# Designing a nanobody against an ABM domain-containing protein

The target, an ABM domain-containing protein: MEKVMVYFDMPGVSGEQYDQVWRDLRESGNPTPKGLLHHAAAPTPNSWLVVDVWESEDDFKEFGKTLMPILEKNGFPKGDPVILPLHNMYVSSALHEYESKI

The starting nanobody, numbered sequentially along the chain: EVQLLESGGGLVQPGGSLRLSCAASGRTISDYVLAWFRQAPGKERELVSEIGIVGITEYADSVKGRFTISRDNSKNTLYLQMNSLKPEDTAVYYCNAHWFFNLPDNIYWGQGTLVTVSS

All structures and binding effects described here came from computation, with none measured in an experiment.

## 1. Phe100Tyr and Leu103Ile

The first candidate combined Phe100Tyr and Leu103Ile in the nanobody's CDR3, and was predicted to impair binding severely. Phe100 had rested against the target's Met68, Leu71, Glu72 and the Phe76–Lys78 loop segment, with a backbone hydrogen bond to Gly79. Leu103 had lain against the target's Pro81 and Ile83. An added hydroxyl and a shifted branch are modest changes, yet no reliable complex emerged to show what either did. The starting sequence remained the working design.

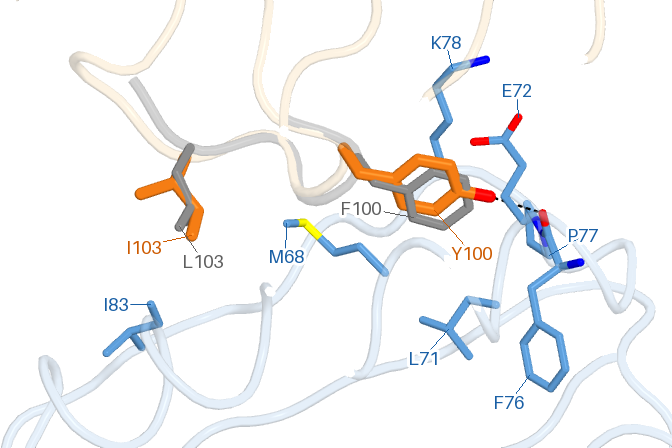
Phe100Tyr and Leu103Ile near target residues including Met68, Lys78 and Ile83, with old side chains in gray, new ones in orange and the target's residues in blue. Each close-up shows one of several predicted models, with close polar atoms joined by dashes; some don't hold up in repeat predictions, and the text doesn't count them.

## 2. Val33Glu

With Val33Glu in CDR1, the modelled interaction got much weaker. Val33 had only grazed the target's Lys78, and the variant could not be placed with confidence. A glutamate might seem a natural partner for that lysine, but the binder's Glu50 already formed a salt bridge with it, so a second acid may have brought repulsion and a cost in lost hydration.

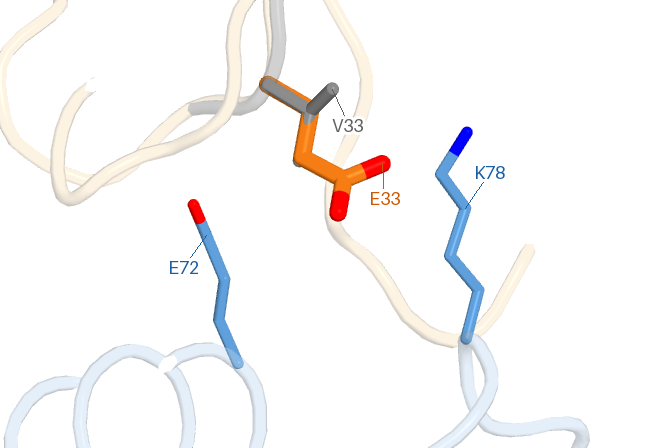
Val33Glu near the target's Glu72 and Lys78, with the variant laid onto the earlier design's pose.

## 3. Phe100Tyr and Phe101Leu

The calculation strongly disfavored the CDR3 pair Phe100Tyr and Phe101Leu. Next to Phe100, the ring of Phe101 had occupied a largely hydrophobic patch formed by the target's Phe8, Phe60, Met68, Leu71, Gly79 and Pro81. Leucine is smaller and lacks a flat face, so it may have filled this space poorly. With two substitutions and no dependable pose, that remained an inference.

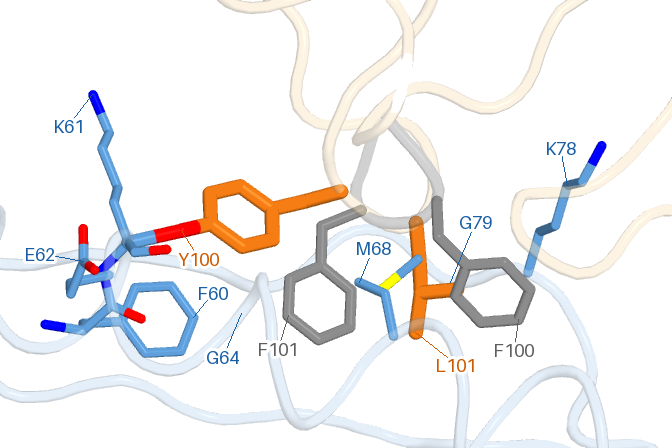
Phe100Tyr and Phe101Leu with nearby target residues, including Phe60, Met68, Lys78 and Gly79.

## 4. Ile56Asp

Ile56Asp, in CDR2, was predicted to weaken binding sharply. The isoleucine had just brushed the target's Glu72, and the aspartate variant found no convincing placement. Putting one negative charge beside another was a plausible cause.

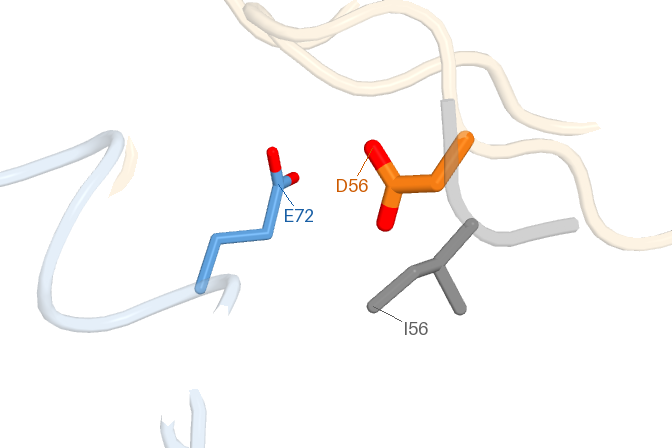
Ile56Asp beside the target's Glu72.

## 5. Phe100Tyr and Asn106Leu

Together, Phe100Tyr and Asn106Leu in CDR3 were predicted to improve binding. Tyr100 kept the ring's packing against the target's Met68, Leu71, Glu72, Pro77 and Lys78, as well as the backbone hydrogen bond to Gly79. Packing against Phe76 gave way to a hydrogen bond with that residue's backbone, an interaction phenylalanine's side chain cannot make.

Meanwhile, Leu106 settled against the target's Lys61, which asparagine had scarcely reached. Lysine has a hydrocarbon stem that can accommodate a nonpolar neighbor. Either substitution could have supplied the gain, and both entered the working design.

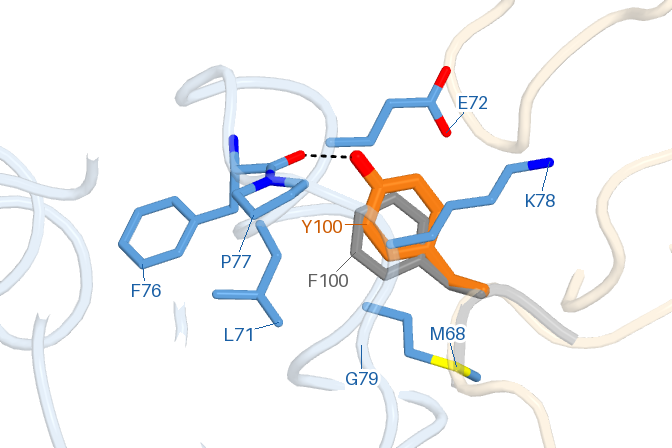
Phe100Tyr among the target's Met68, Leu71, Glu72 and the stretch from Phe76 to Gly79.

## 6. Gly55Pro and Leu106Ile

Gly55Pro in CDR2 and Leu106Ile in CDR3 made the modelled interaction far weaker, with no trustworthy pose. Gly55 had been at the fringe of the target's Glu72, and Leu106 had leaned on Lys61. Proline restricts the backbone and could have distorted CDR2, while isoleucine's different branching could have altered the fit against the lysine. The working design kept Gly55 and Leu106.

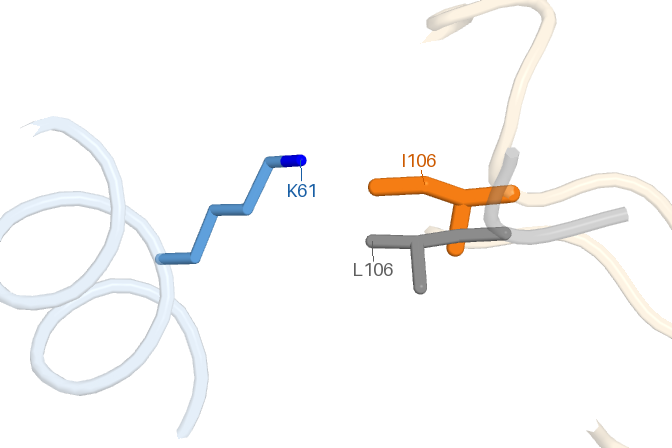
Leu106Ile beside the target's Lys61.

## 7. Glu58Lys

The charge reversal Glu58Lys, in CDR2, was heavily disfavored by the calculation. Glu58 had made no consistent contact with the target, yet the variant yielded no credible complex. The contacts did not explain this result.

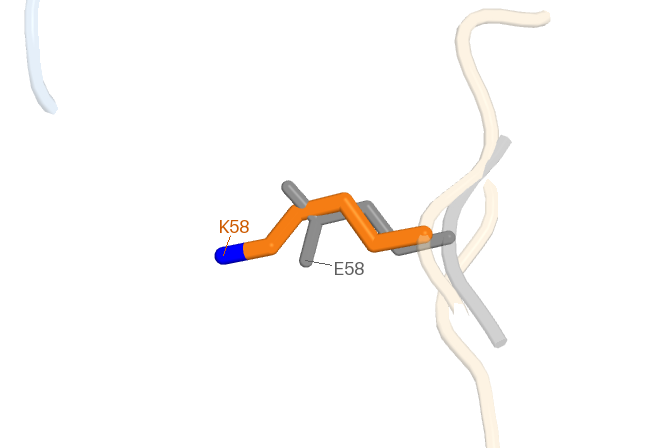
Glu58Lys, with no target residue close enough to be drawn.

## 8. Val54Tyr and Trp99Tyr

A large loss of predicted binding followed Val54Tyr in CDR2 and Trp99Tyr in CDR3. Val54 had fitted against the target's Pro69 and Glu72, hydrogen bonding to Glu72 through its backbone. Trp99 had stretched along the helical residues Lys61, Gly64, Lys65 and Met68. Tyrosine may have been too bulky at the first site or too small at the second, but no reliable pose was available to distinguish these possibilities.

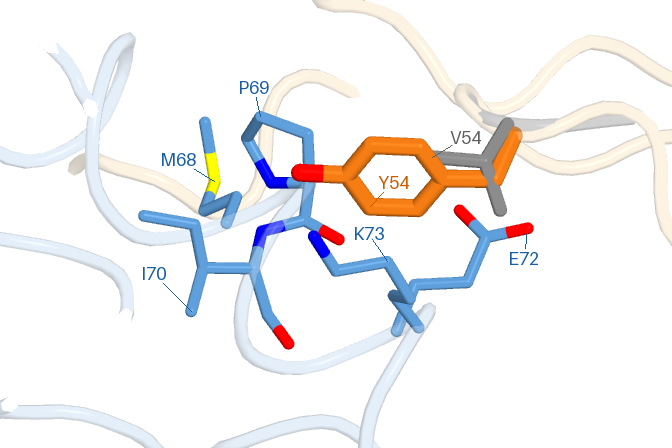
Val54Tyr near the target's Met68, Pro69, Glu72 and Lys73, with the variant laid onto the earlier design's pose.

## 9. Asp31Met and Ile53Phe

This candidate paired Asp31Met in CDR1 with Ile53Phe in CDR2, and its modelled interaction was much weaker. Asp31 had rested on the target's Lys65. Ile53 had packed against Met68 and Pro69, with its backbone bonded to Glu72. The variant's position was unresolved, though losing an acid near a lysine or crowding the helix with a ring could each have hurt.

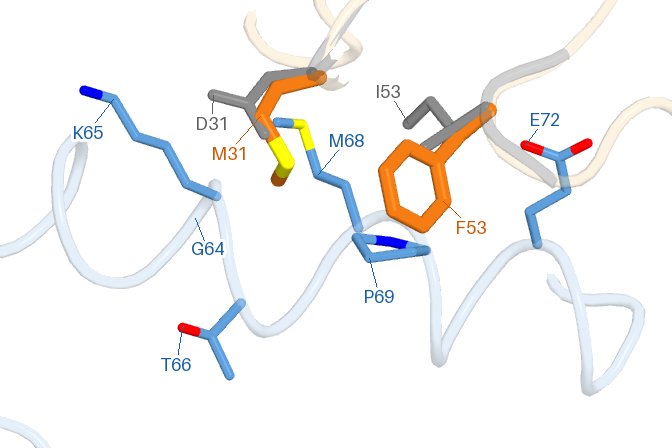
Ile53Phe and Asp31Met near the target's Lys65, Met68, Pro69 and Glu72, with the variant laid onto the earlier design's pose.

## 10. Leu106Asp

On its own, Leu106Asp in CDR3 was predicted to impair binding greatly. Leucine's packing against the target's Lys61 gave way to a complex too uncertain to interpret. Aspartate offered an opposite charge, but it is short and strongly hydrated, and may have been a poor partner for the lysine's nonpolar stem.

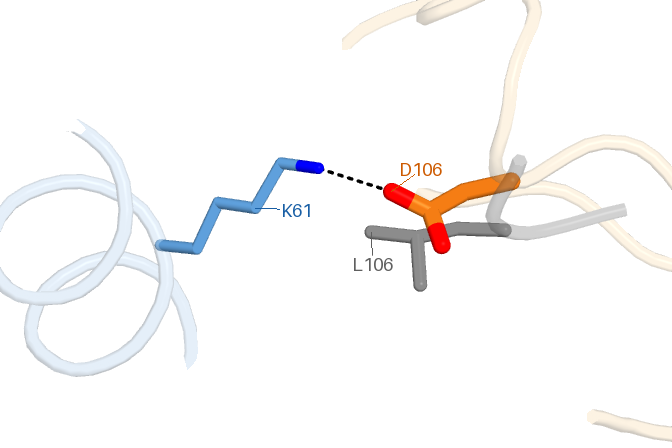
Leu106Asp next to the target's Lys61.

## 11. Tyr100Val and Phe101Val

The double CDR3 substitution Tyr100Val and Phe101Val was strongly disfavored in the calculation. These adjacent rings had covered the target from Phe8 and Phe60 across Met68 and Leu71 to the loop around Lys78. No convincing pose remained. Valines preserve hydrophobic character but have much less reach, suggesting that size and shape mattered here too.

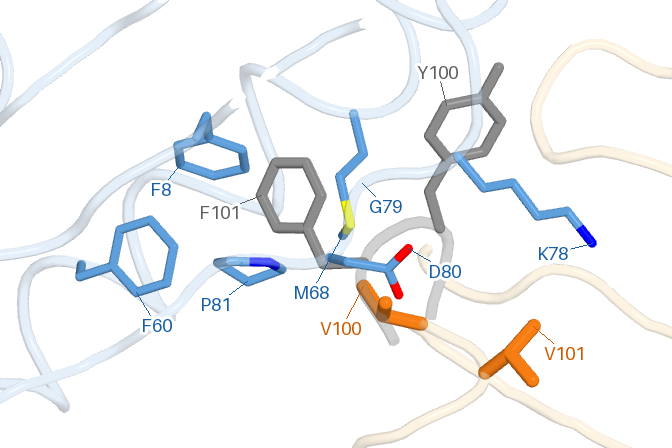
Tyr100Val and Phe101Val near the target's Phe8, Phe60, Met68 and Lys78, with the variant laid onto the earlier design's pose.

## 12. Gly52Arg and Tyr100Asn

Predicted binding fell steeply with Gly52Arg in CDR2 and Tyr100Asn in CDR3, and the variant had no dependable placement. Gly52 had made only glancing contact with the target's Glu72, and there may have been no room for arginine despite its complementary charge. Asparagine could hardly have reproduced both Tyr100's broad packing and its reach to the target's Phe76 backbone. Either change might have been responsible.

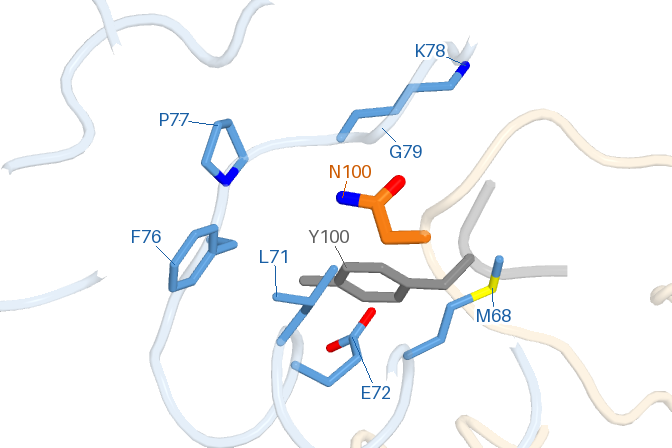
Tyr100Asn among target residues including Met68, Leu71, Glu72, Phe76 and Lys78.

## 13. Gly55Lys and Ile56Val

The neighboring CDR2 substitutions Gly55Lys and Ile56Val weakened the modelled interaction drastically. Both original residues had lightly touched the target's Glu72, and the variant gave no interpretable complex. Both replacements tried at Gly55 had now fared badly, consistent with a need for glycine's flexibility, although each had come with a second substitution.

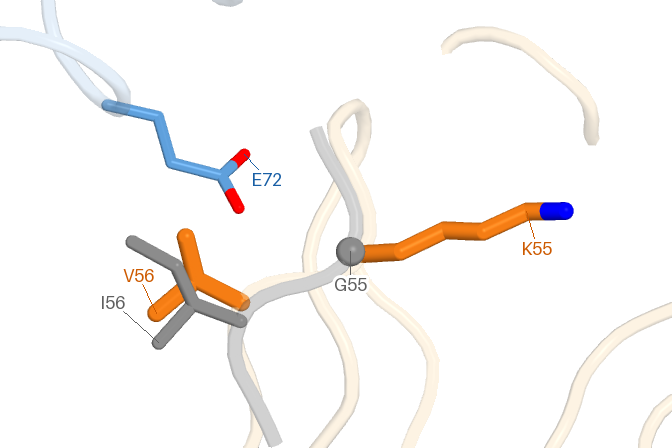
Ile56Val and Gly55Lys near the target's Glu72.

## 14. Asn102Tyr

The calculation favored Asn102Tyr in CDR3. Asn102 had packed against and hydrogen bonded to the target's Asp80. Tyrosine gave up those contacts and lay against Lys78 instead, while preserving the backbone hydrogen bond to Gly79. Elsewhere, the binder's Leu106 lost its packing on the target's Lys61.

The ring's broader surface against the target loop may have outweighed these losses, since an exposed hydrogen bond competes with water and often contributes little. This substitution came alone, so the gain belonged to it, and Tyr102 joined the working design.

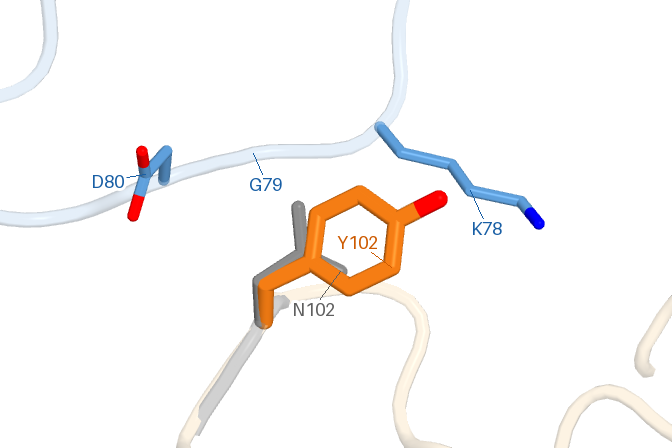
Asn102Tyr beside the target's Lys78, Gly79 and Asp80.

## 15. Asp31Phe and Phe101Tyr

Asp31Phe in CDR1, combined with Phe101Tyr in CDR3, was predicted to impair binding. Phe31 still packed on the target's Lys65, though without aspartate's charge. Tyr101 stayed in the hydrophobic patch, losing the target's Leu67 and picking up Gly79.

Its neighbors also changed: Trp99 lost contact with the target's Lys65, and Tyr100 lost both its packing on Pro77 and its backbone bond to Gly79. A hydroxyl in nonpolar surroundings may have nudged CDR3 out of place, but Asp31Phe could also have contributed. Neither substitution was kept.

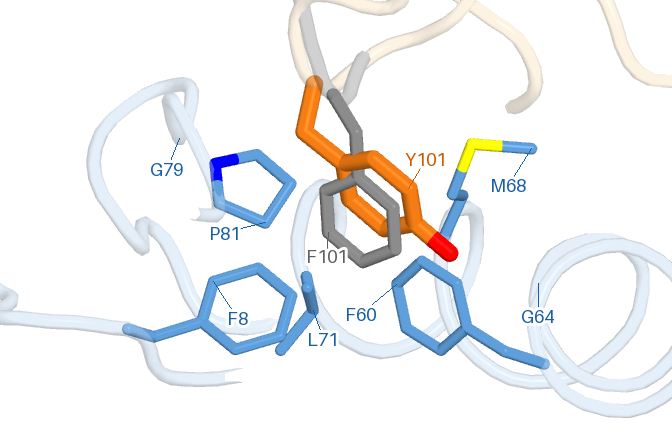
Phe101Tyr among target residues including Phe8, Phe60, Met68, Leu71 and Pro81.

## 16. Ile107Asn

Ile107Asn, in CDR3, left predicted binding essentially unchanged. Neither side chain engaged the target consistently, which fitted the position's tolerance of a polar residue. The binder's Trp99 lost its contact with the target's Lys65 at no evident cost. The working design retained Ile107.

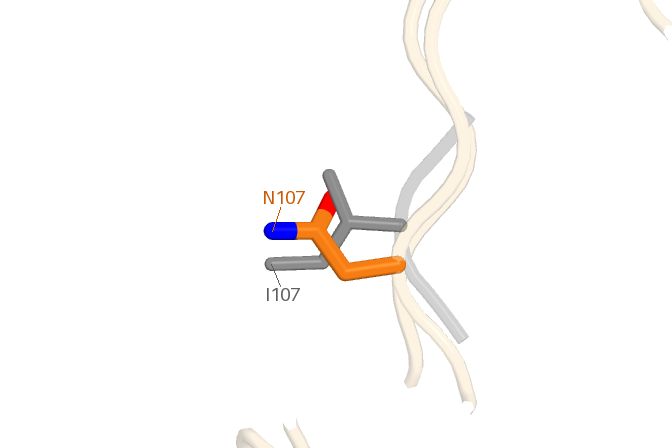
Ile107Asn, with no target residue near enough to be shown.

## 17. Glu58Lys and Leu103Ile

With Glu58Lys in CDR2 and Leu103Ile in CDR3, the modelled interaction got stronger. Position 58 made no lasting target contact before or after. Leu103 had by now only skimmed the target's Lys61, Pro81 and Ile83, whereas Ile103 packed against Lys61. The binder's Tyr102 also gained contact with the target's Asp80.

A better-seated CDR3 was a plausible explanation, but neither substitution was isolated in this background. Both had appeared in strongly disfavored candidates, Leu103Ile in the first and Glu58Lys in the seventh, so their predicted effects seemed to depend on the surrounding sequence. Both were carried forward.

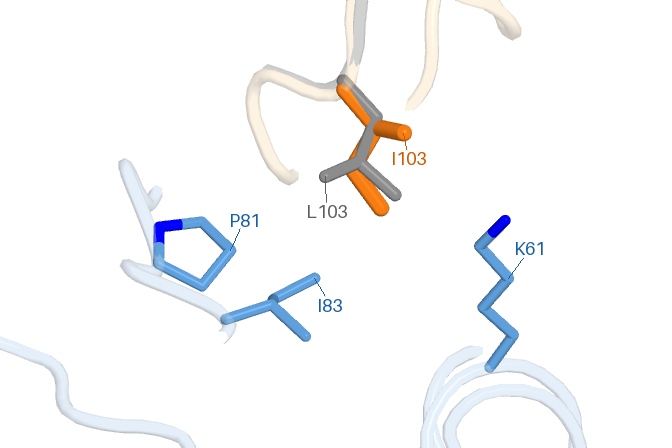
Leu103Ile near the target's Lys61, Pro81 and Ile83.

## 18. His98Gln

The CDR3 substitution His98Gln was predicted to impair binding substantially. His98 had hydrogen bonded to the target's Lys78, while glutamine made no steady contact. Trp99 again slipped off the target's Lys65, but that had been tolerated with Ile107Asn, making the lost hydrogen bond the likelier cause. Glutamine can also accept hydrogen bonds, so histidine's rigid ring may have mattered for holding the acceptor in place.

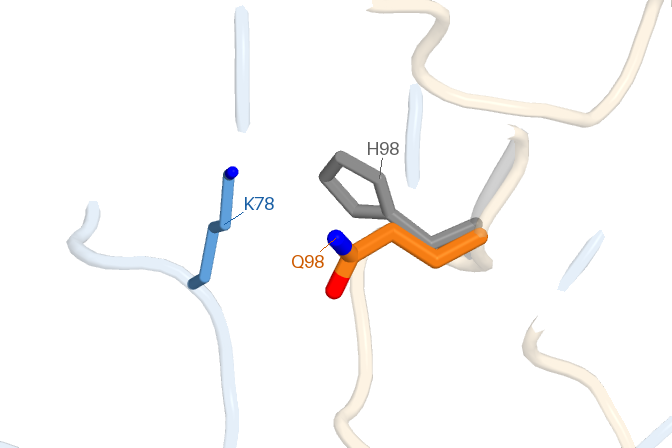
His98Gln near the target's Lys78.

## 19. Trp99Leu and Tyr102Trp

Trp99Leu and Tyr102Trp, both in CDR3, were strongly disfavored by the calculation, with no reliable pose. Trp99 had covered the target's Lys61, Lys65 and Met68, while Tyr102 had packed on Asp80 and bonded to Gly79 through its backbone. Leucine, like tyrosine earlier, may have covered too little of the helix, or tryptophan may have crowded the loop. The working design stayed as it was.

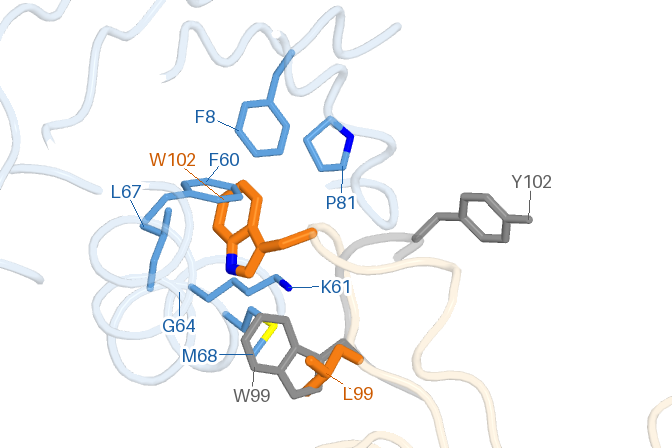
Tyr102Trp and Trp99Leu near the target's Phe60, Lys61, Met68 and Pro81, with the variant laid onto the earlier design's pose.

## What the predictions favor for this target

The best design was candidate 17, carrying Glu58Lys, Phe100Tyr, Asn102Tyr, Leu103Ile and Asn106Leu. Its predicted binding was far better than the starting nanobody's, though the modelled interface was only moderately confident.

Its sequence: EVQLLESGGGLVQPGGSLRLSCAASGRTISDYVLAWFRQAPGKERELVSEIGIVGITKYADSVKGRFTISRDNSKNTLYLQMNSLKPEDTAVYYCNAHWYFYIPDLIYWGQGTLVTVSS

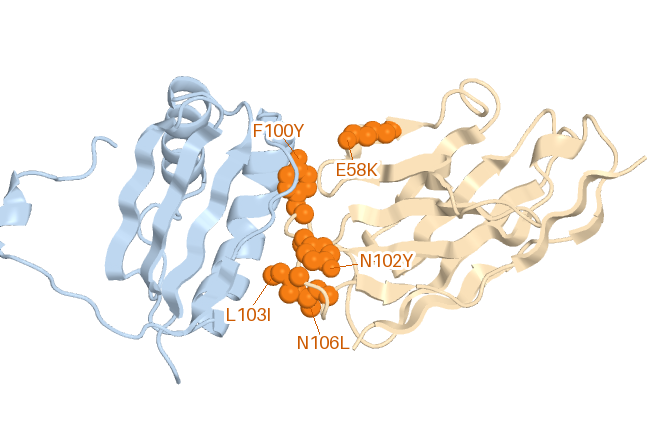
The whole final complex, with the target in pale blue, the binder in pale orange and side chains that differ from the start as orange spheres.

The predictions favored an aromatic CDR3 spanning the target's helical surface and adjoining loop. The binder's Trp99 supplied a broad ring over Lys61, Lys65 and Met68, and Phe101 a nonpolar ring against Phe8, Phe60, Leu67, Met68, Leu71 and Pro81. Tyr100 combined packing with a hydrogen bond to the target's Phe76 backbone. Tyrosine was preferred to asparagine at 102, and the backbones of both tyrosines bonded to the target's Gly79.

Around this core, the target's Lys78 was met by a hydrogen bond from His98 and a salt bridge from Glu50. Compact hydrophobic side chains at binder positions 53, 54 and 56 lined the target's Met68, Pro69 and Glu72, with backbone bonds from 53 and 54 to Glu72. Asp31 lay against the target's Lys65, and Ile103 against Lys61.

The calculations argued against acids at binder positions 33, 56 and 106, even where a target lysine was nearby, and against glutamine at 98. With less certainty, because those substitutions came in pairs, they also discouraged shrinking the rings at 99–101, adding a hydroxyl at 101, replacing Asp31, enlarging 53 or 54, and giving up the glycines at 52 and 55.